Student: The target is F0F1 ATP synthase subunit epsilon from the Parcubacteria group: MNLLQLTVSRVDAPVFDGEVVSVHVPGVAGDMEIMANHEALISPLKAGVIRVDLENGETNRYDIESGTLEISNNHATILI

The starting nanobody is: QVQLAESGGGLVQPGGSLRLSCSASGGWDRINSMGWYRQAPGKQRELVASIGLGGSADTNYADSVKGRFTISRDNVEKRVYLEMNNLKPEDTAVYYCNAKVRGISYWGQGTQVTVSS

Predicted complex (target, then binder):
């Protein structure tokens, strides 16, 4: 099973950094779920919830007002 | 970036039929498969049907809908359809269109299907 490298940061503080099974984000053009071995993408995010699915079956959720998702080379970076 | 739009939901009597449509823009040629999922109140979202968009149009159906629902594709109009026949109250849910590109799943906003007497 391939894991995705995920970094979630606020301008002023880190929020999450680690390997995850998937991340679900509220894209402006619609909800998206990102997994390992993805194509590259940059997408603006709207208000909603980021859901992070961890390998142990747990999930983390972060409420956001807006943000930007960039994914490439098996690394997803979300700036909120 | 793929954008999905669903239509065709509504209220129907048991035994009735509906046809859902999902248009895909911004990446049809990169989509590996599309499908329909549904989520009833208090339940997890579950796969209803999927269809491959590559060279093979392989289909998969949940056991609960086999023989009643048919998924199909239209490569010219860049749409996927779900023909739902012999609808039952248990089919009541929000139905979501889904498209899978390498490593990314895109979701529509959902369309309500209500089957009630």

Tutor: None of these binders has been made or tested; structures and binding effects alike are predictions.

Student: Is Y106F, numbered sequentially along the nanobody, a predicted improvement over the starting design?

Tutor: No, it's a large step backward. Tyr106, in the binder's CDR3 loop, rests against target Met32, and the mutant has no reliable binding pose. Only a hydroxyl is removed, and the contacts don't explain the loss.

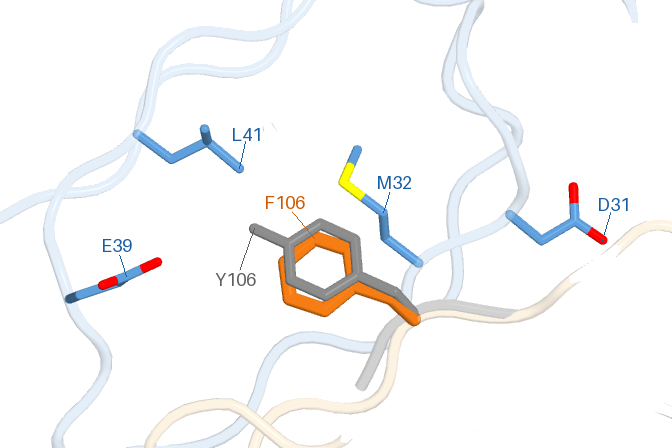
Y106F overlaid on the earlier pose near target Met32 and Leu41, with the old side chain gray, the new one orange and target residues blue. In every panel, a dashed line is a polar contact in that particular model; only those that persist from model to model count as bonds in the text.

Student: Is complex formation predicted to be favoured or disfavoured by R30I, R102I and Y106E together?

Tutor: Strongly disfavoured. Binder Arg30, in CDR1, forms a salt bridge with target Glu39. Arg102, in CDR3, hydrogen-bonds to the backbone of target Asn37 and His38, and pairs backbone to backbone with Glu39. With both replaced and a charge introduced beside target Met32, no convincing pose remains. No single mutation can be blamed.

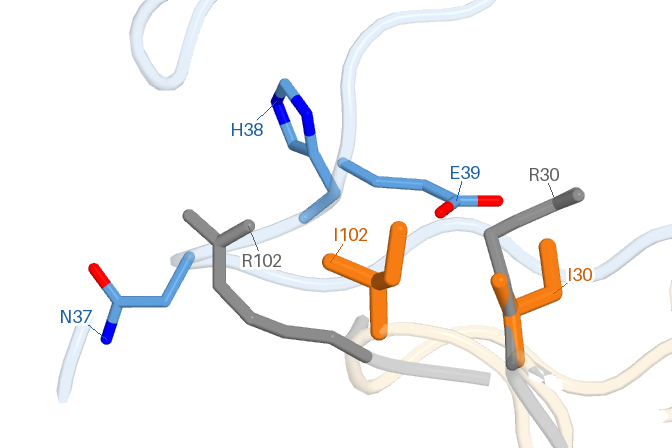
R102I and R30I overlaid on the earlier pose near target Asn37, His38 and Glu39.

Student: True or false: R30Y, R102Y and G103T would boost predicted affinity.

Tutor: False; it drops steeply. Both arginines' charges go, and a branched side chain appears at binder Gly103, whose backbone bonds to that of target Met35. Any of these might explain why the mutant finds no settled position.

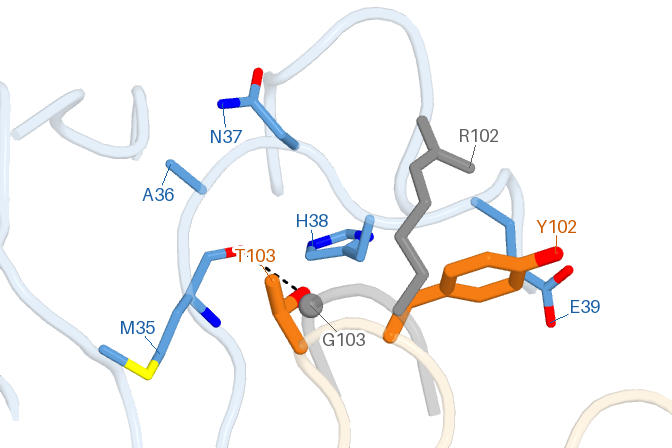
R102Y and G103T beside target Met35 through Glu39.

Student: Is modelled binding worse or better with R30L alone?

Tutor: Much worse. Leucine cannot form a salt bridge with target Glu39, and the pose becomes uncertain, suggesting that this charge pair helps anchor the binder.

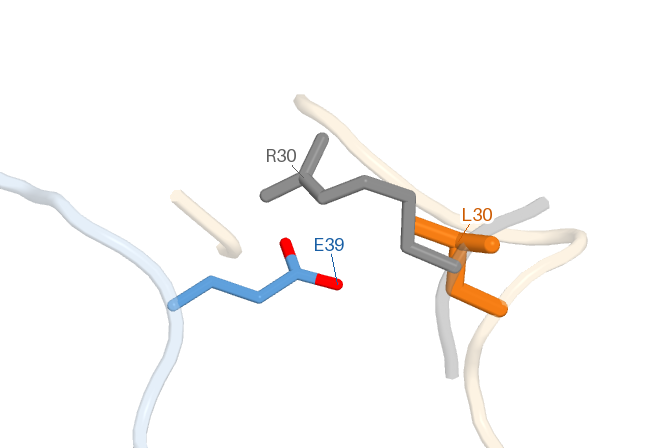
R30L beside target Glu39.

Student: Is R102N a predicted improvement over the incumbent?

Tutor: No, it's a major setback, with no dependable pose. Asparagine is shorter than arginine and may not reach the backbone of target Asn37 and His38, though that needn't be the whole reason.

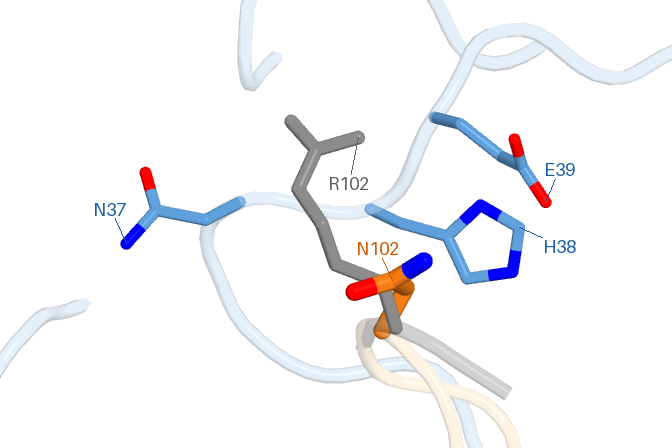
R102N beside target Asn37, His38 and Glu39.

Student: Does G103W favour or disfavour the computed complex?

Tutor: It heavily disfavours it, leaving no credible arrangement. Glycine brings the binder's backbone up against target Met35, where there is probably little room for tryptophan.

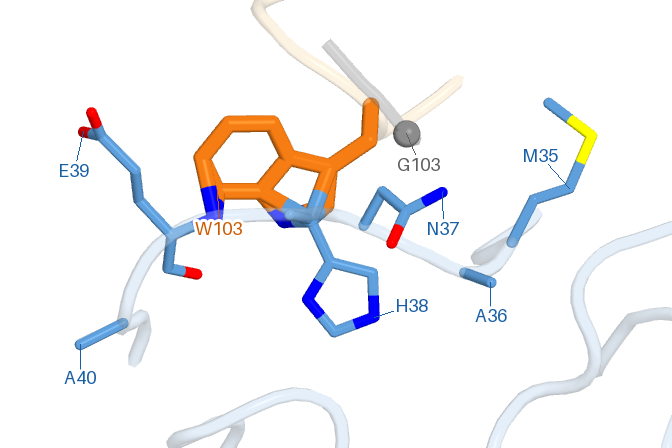
G103W beside target Met35 through Ala40.

Student: True or false: the smaller, polar G103N would raise predicted affinity.

Tutor: False; it falls sharply. Asparagine offers hydrogen-bonding groups, but the pose that held glycine against target Met35 is no longer supported.

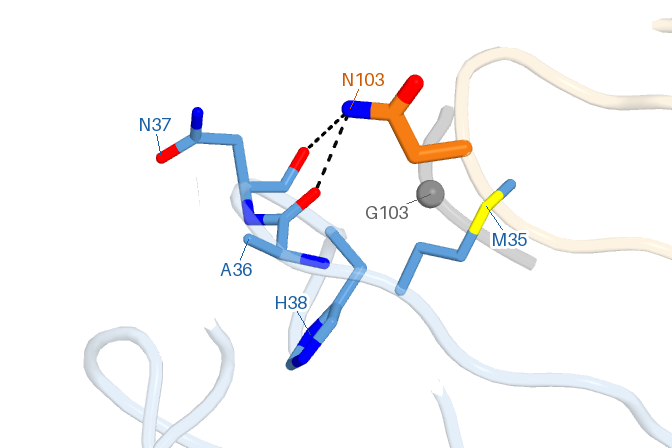
G103N beside target Met35 through His38.

Student: Is predicted binding worse or better with G103S?

Tutor: Far worse. Even serine leaves the placement unresolved. I infer that bonding to target Met35 needs either glycine's lack of a side chain or its unusual backbone freedom.

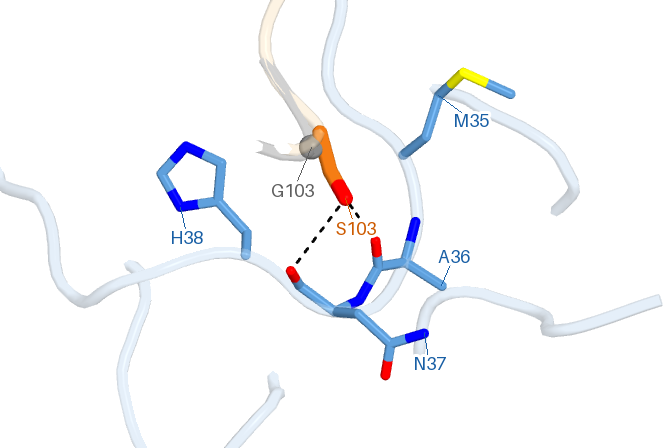
G103S beside target Met35 through His38.

Student: Does R102D improve on the incumbent in the predictions?

Tutor: No, it's a long way behind, without a trustworthy pose. Aspartate cannot donate arginine's side-chain hydrogen bonds, and its negative charge may be repelled by target Glu39.

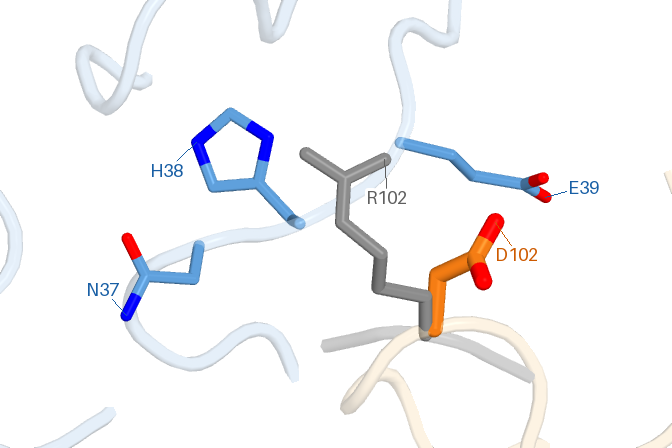
R102D overlaid on the earlier pose near target Asn37, His38 and Glu39.

Student: Is complex formation expected to be favoured or disfavoured by R102P?

Tutor: Favoured, and this mutant becomes the incumbent. Proline gives up the contacts with target Asn37 and His38 but keeps the backbone bond to Glu39, while binder Arg30 now also packs against Glu39. So arginine is dispensable at 102. Proline's ring may hold the loop in a suitable shape, which asparagine and aspartate would not enforce.

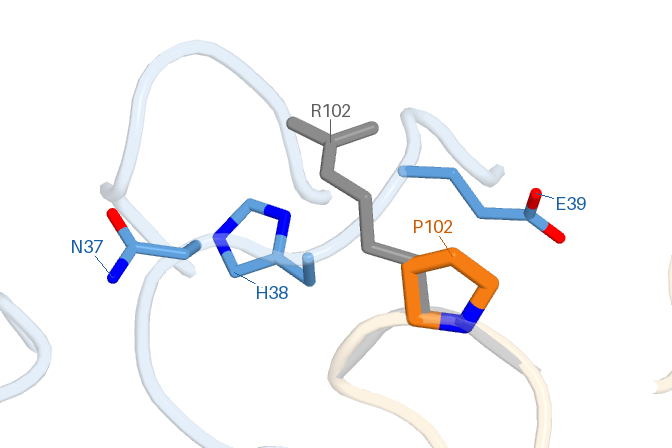
R102P beside target Asn37, His38 and Glu39.

Student: True or false: with Pro102 in place, G103L would boost predicted affinity.

Tutor: False; it plunges, and no clear pose emerges. Leucine fares like the aromatic and polar replacements, so the backbone contact with target Met35 seems to require glycine here too.

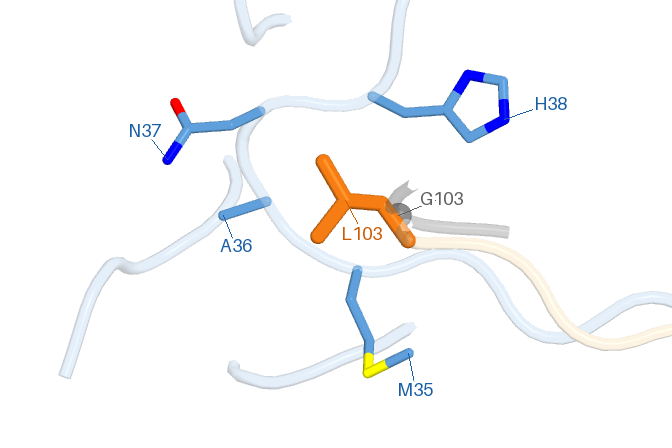
G103L beside target Met35 through His38.

Student: Is modelled binding worse or better with R30I on this incumbent?

Tutor: Worse. Isoleucine only grazes target Glu39, and the salt bridge is gone. Binder Val101 also loses contact with Glu39, and binder Ile104 with target Ile71, hinting that Arg30 helps seat CDR3.

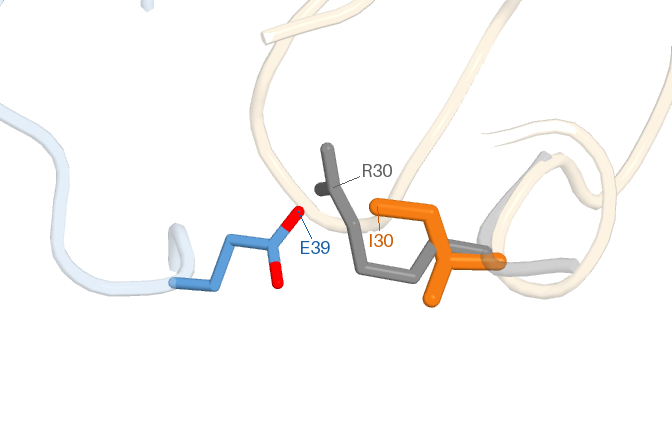
R30I beside target Glu39.

Student: Is I104N a predicted improvement?

Tutor: No, it's a severe step back. Binder Ile104, in CDR3, nestles among target Ile34, His38, Leu41 and Ile71. That mostly hydrophobic patch probably offers a polar amide little in return for shedding water, and the mutant has no firm pose.

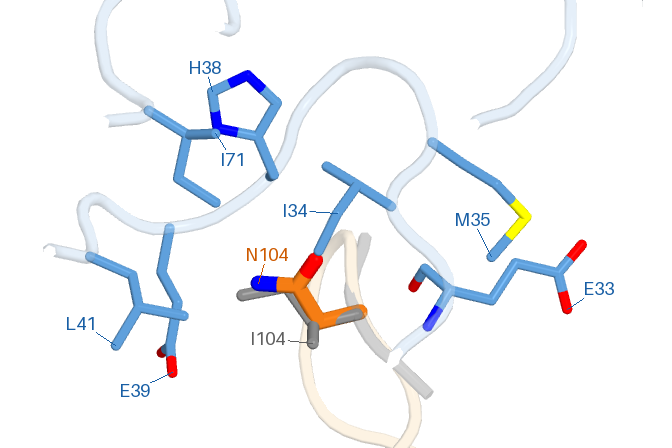
I104N overlaid on the earlier pose near target Ile34, His38, Leu41 and Ile71.

Student: Does S105N favour or disfavour the modelled complex?

Tutor: It favours it, so Asn105 joins Pro102 in the incumbent. The serine in CDR3 pairs with the strand at target Glu33 through backbone alone. Asparagine keeps that pairing and adds a side-chain hydrogen bond to Glu33, plausibly because its amide reaches farther.

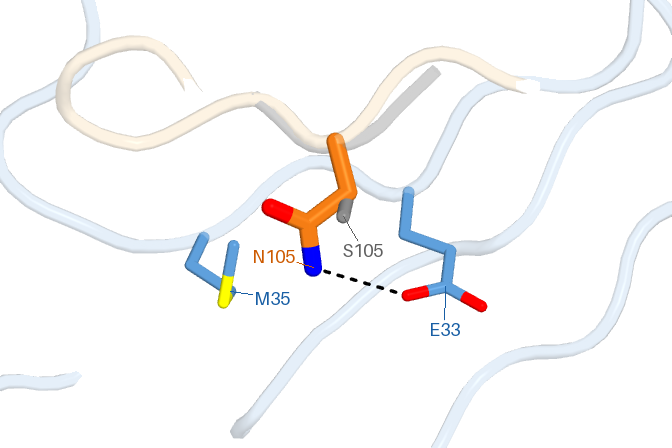
S105N beside target Glu33 and Met35.

Student: True or false: V101T would boost predicted affinity.

Tutor: False; it stays about level, and the incumbent stands. Valine, in CDR3, leans on target Glu39, whereas the similarly shaped threonine makes no lasting target contact. That packing apparently contributes little here.

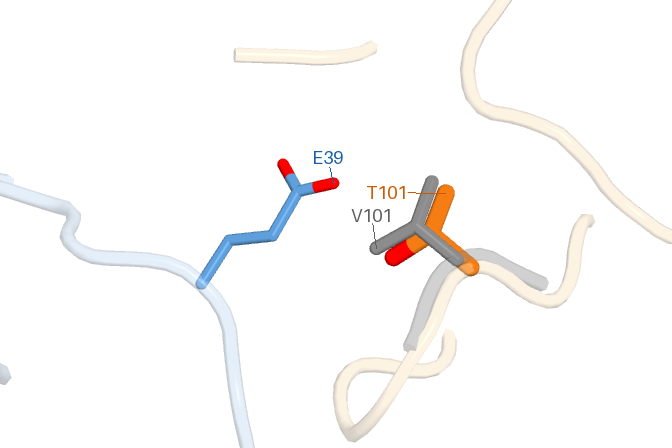
V101T beside target Glu39.

Student: Is predicted binding worse or better with R30Q, P102A and Y106F?

Tutor: Much worse. Ala102 keeps the backbone bond to target Glu39, and Phe106 still lies against target Met32, but Gln30 has no stable hold on the target. The lost salt bridge fits the earlier results at 30, although these mutations aren't separated and losing proline's rigidity could matter too.

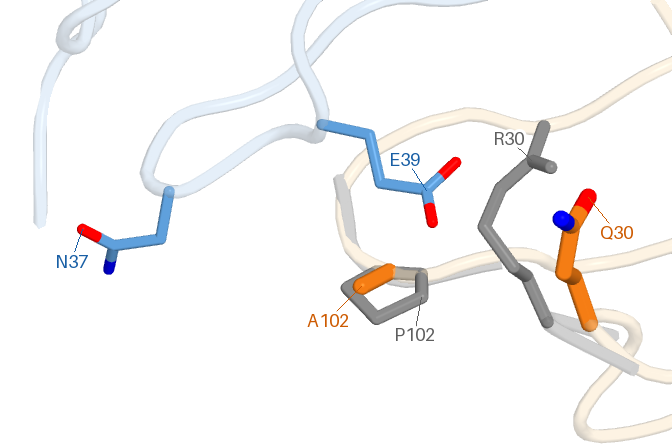
P102A and R30Q beside target Asn37 and Glu39.

Student: Are V101T, P102R and Y106F together a predicted improvement over the incumbent?

Tutor: Yes, and all are carried forward. Thr101 now hydrogen-bonds to target Glu39 as well as packing against it. Arg102 regains its bonds to the backbone of target Asn37 and His38, keeps the Glu39 backbone bond and also packs against Glu39. Phe106 touches target Leu41 in addition to Met32.

No one mutation earns the credit. V101T alone is neutral, and Y106F alone sets the starting design far back, so their effects seem to depend on neighbouring residues.

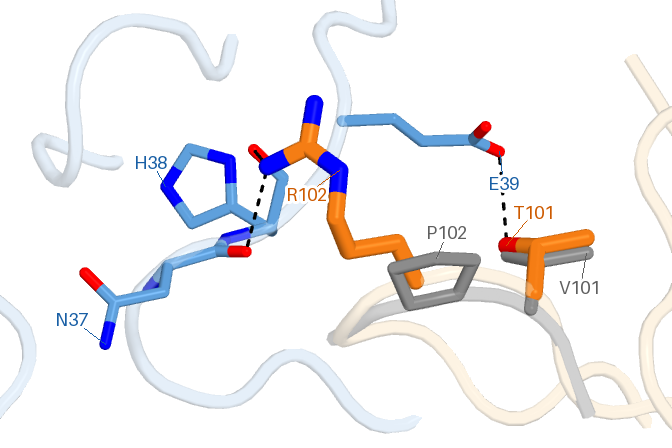
P102R and V101T beside target Asn37, His38 and Glu39.

Student: Is complex formation predicted to be favoured or disfavoured by R102L, N105H and F106L?

Tutor: Strongly disfavoured, with no well-defined pose. Leu102 lacks the groups that bond to target Asn37 and His38, His105 may not reproduce the amide's bond to Glu33, and Leu106 offers less surface to Met32 and Leu41. Their shares of the loss are unknown.

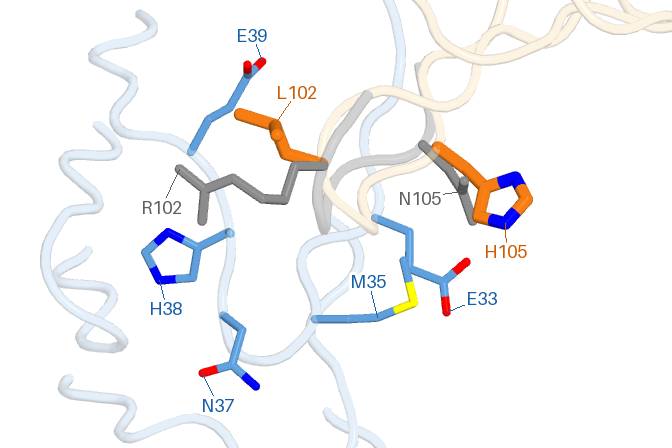
R102L and N105H overlaid on the earlier pose near target Glu33, Asn37, His38 and Glu39.

Student: Which design is best overall?

Tutor: The one carrying V101T, S105N and Y106F, with Arg102 restored. Its predicted binding is far better than the starting design's, though confidence in the interface is only moderate.

Its sequence is: QVQLAESGGGLVQPGGSLRLSCSASGGWDRINSMGWYRQAPGKQRELVASIGLGGSADTNYADSVKGRFTISRDNVEKRVYLEMNNLKPEDTAVYYCNAKTRGINFWGQGTQVTVSS

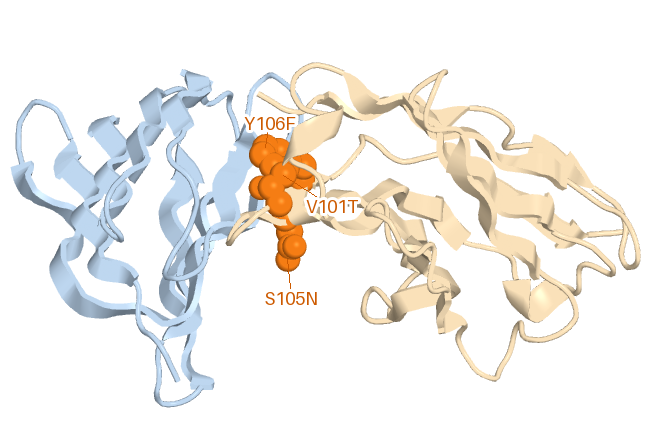
The whole final complex, with the target pale blue, the binder pale orange and side chains that differ from the start as orange spheres.

Student: What does this target want from a binder?

Tutor: The predictions favour a CDR3 that runs along the target, with binder residues 102, 103 and 105 and framework Trp107 bonding backbone to backbone with target Glu39, Met35, Glu33 and Asp31, respectively.

Around target Glu39, they favour binder Arg30 for the salt bridge and, in the best combination, Thr101 as a hydrogen-bond partner. Position 102 suits arginine, which reaches the target's Asn37 and His38 backbone, or proline in some settings. At 105, asparagine adds a bond to target Glu33.

The target's hydrophobic surface suits binder Ile104 against Ile34, Leu41 and Ile71, and an aromatic ring at 106 against Met32, with the choice of ring depending on context.

They disfavour any side chain tried at 103, uncharged replacements at 30, asparagine or aspartate at 102, and a polar amide at 104.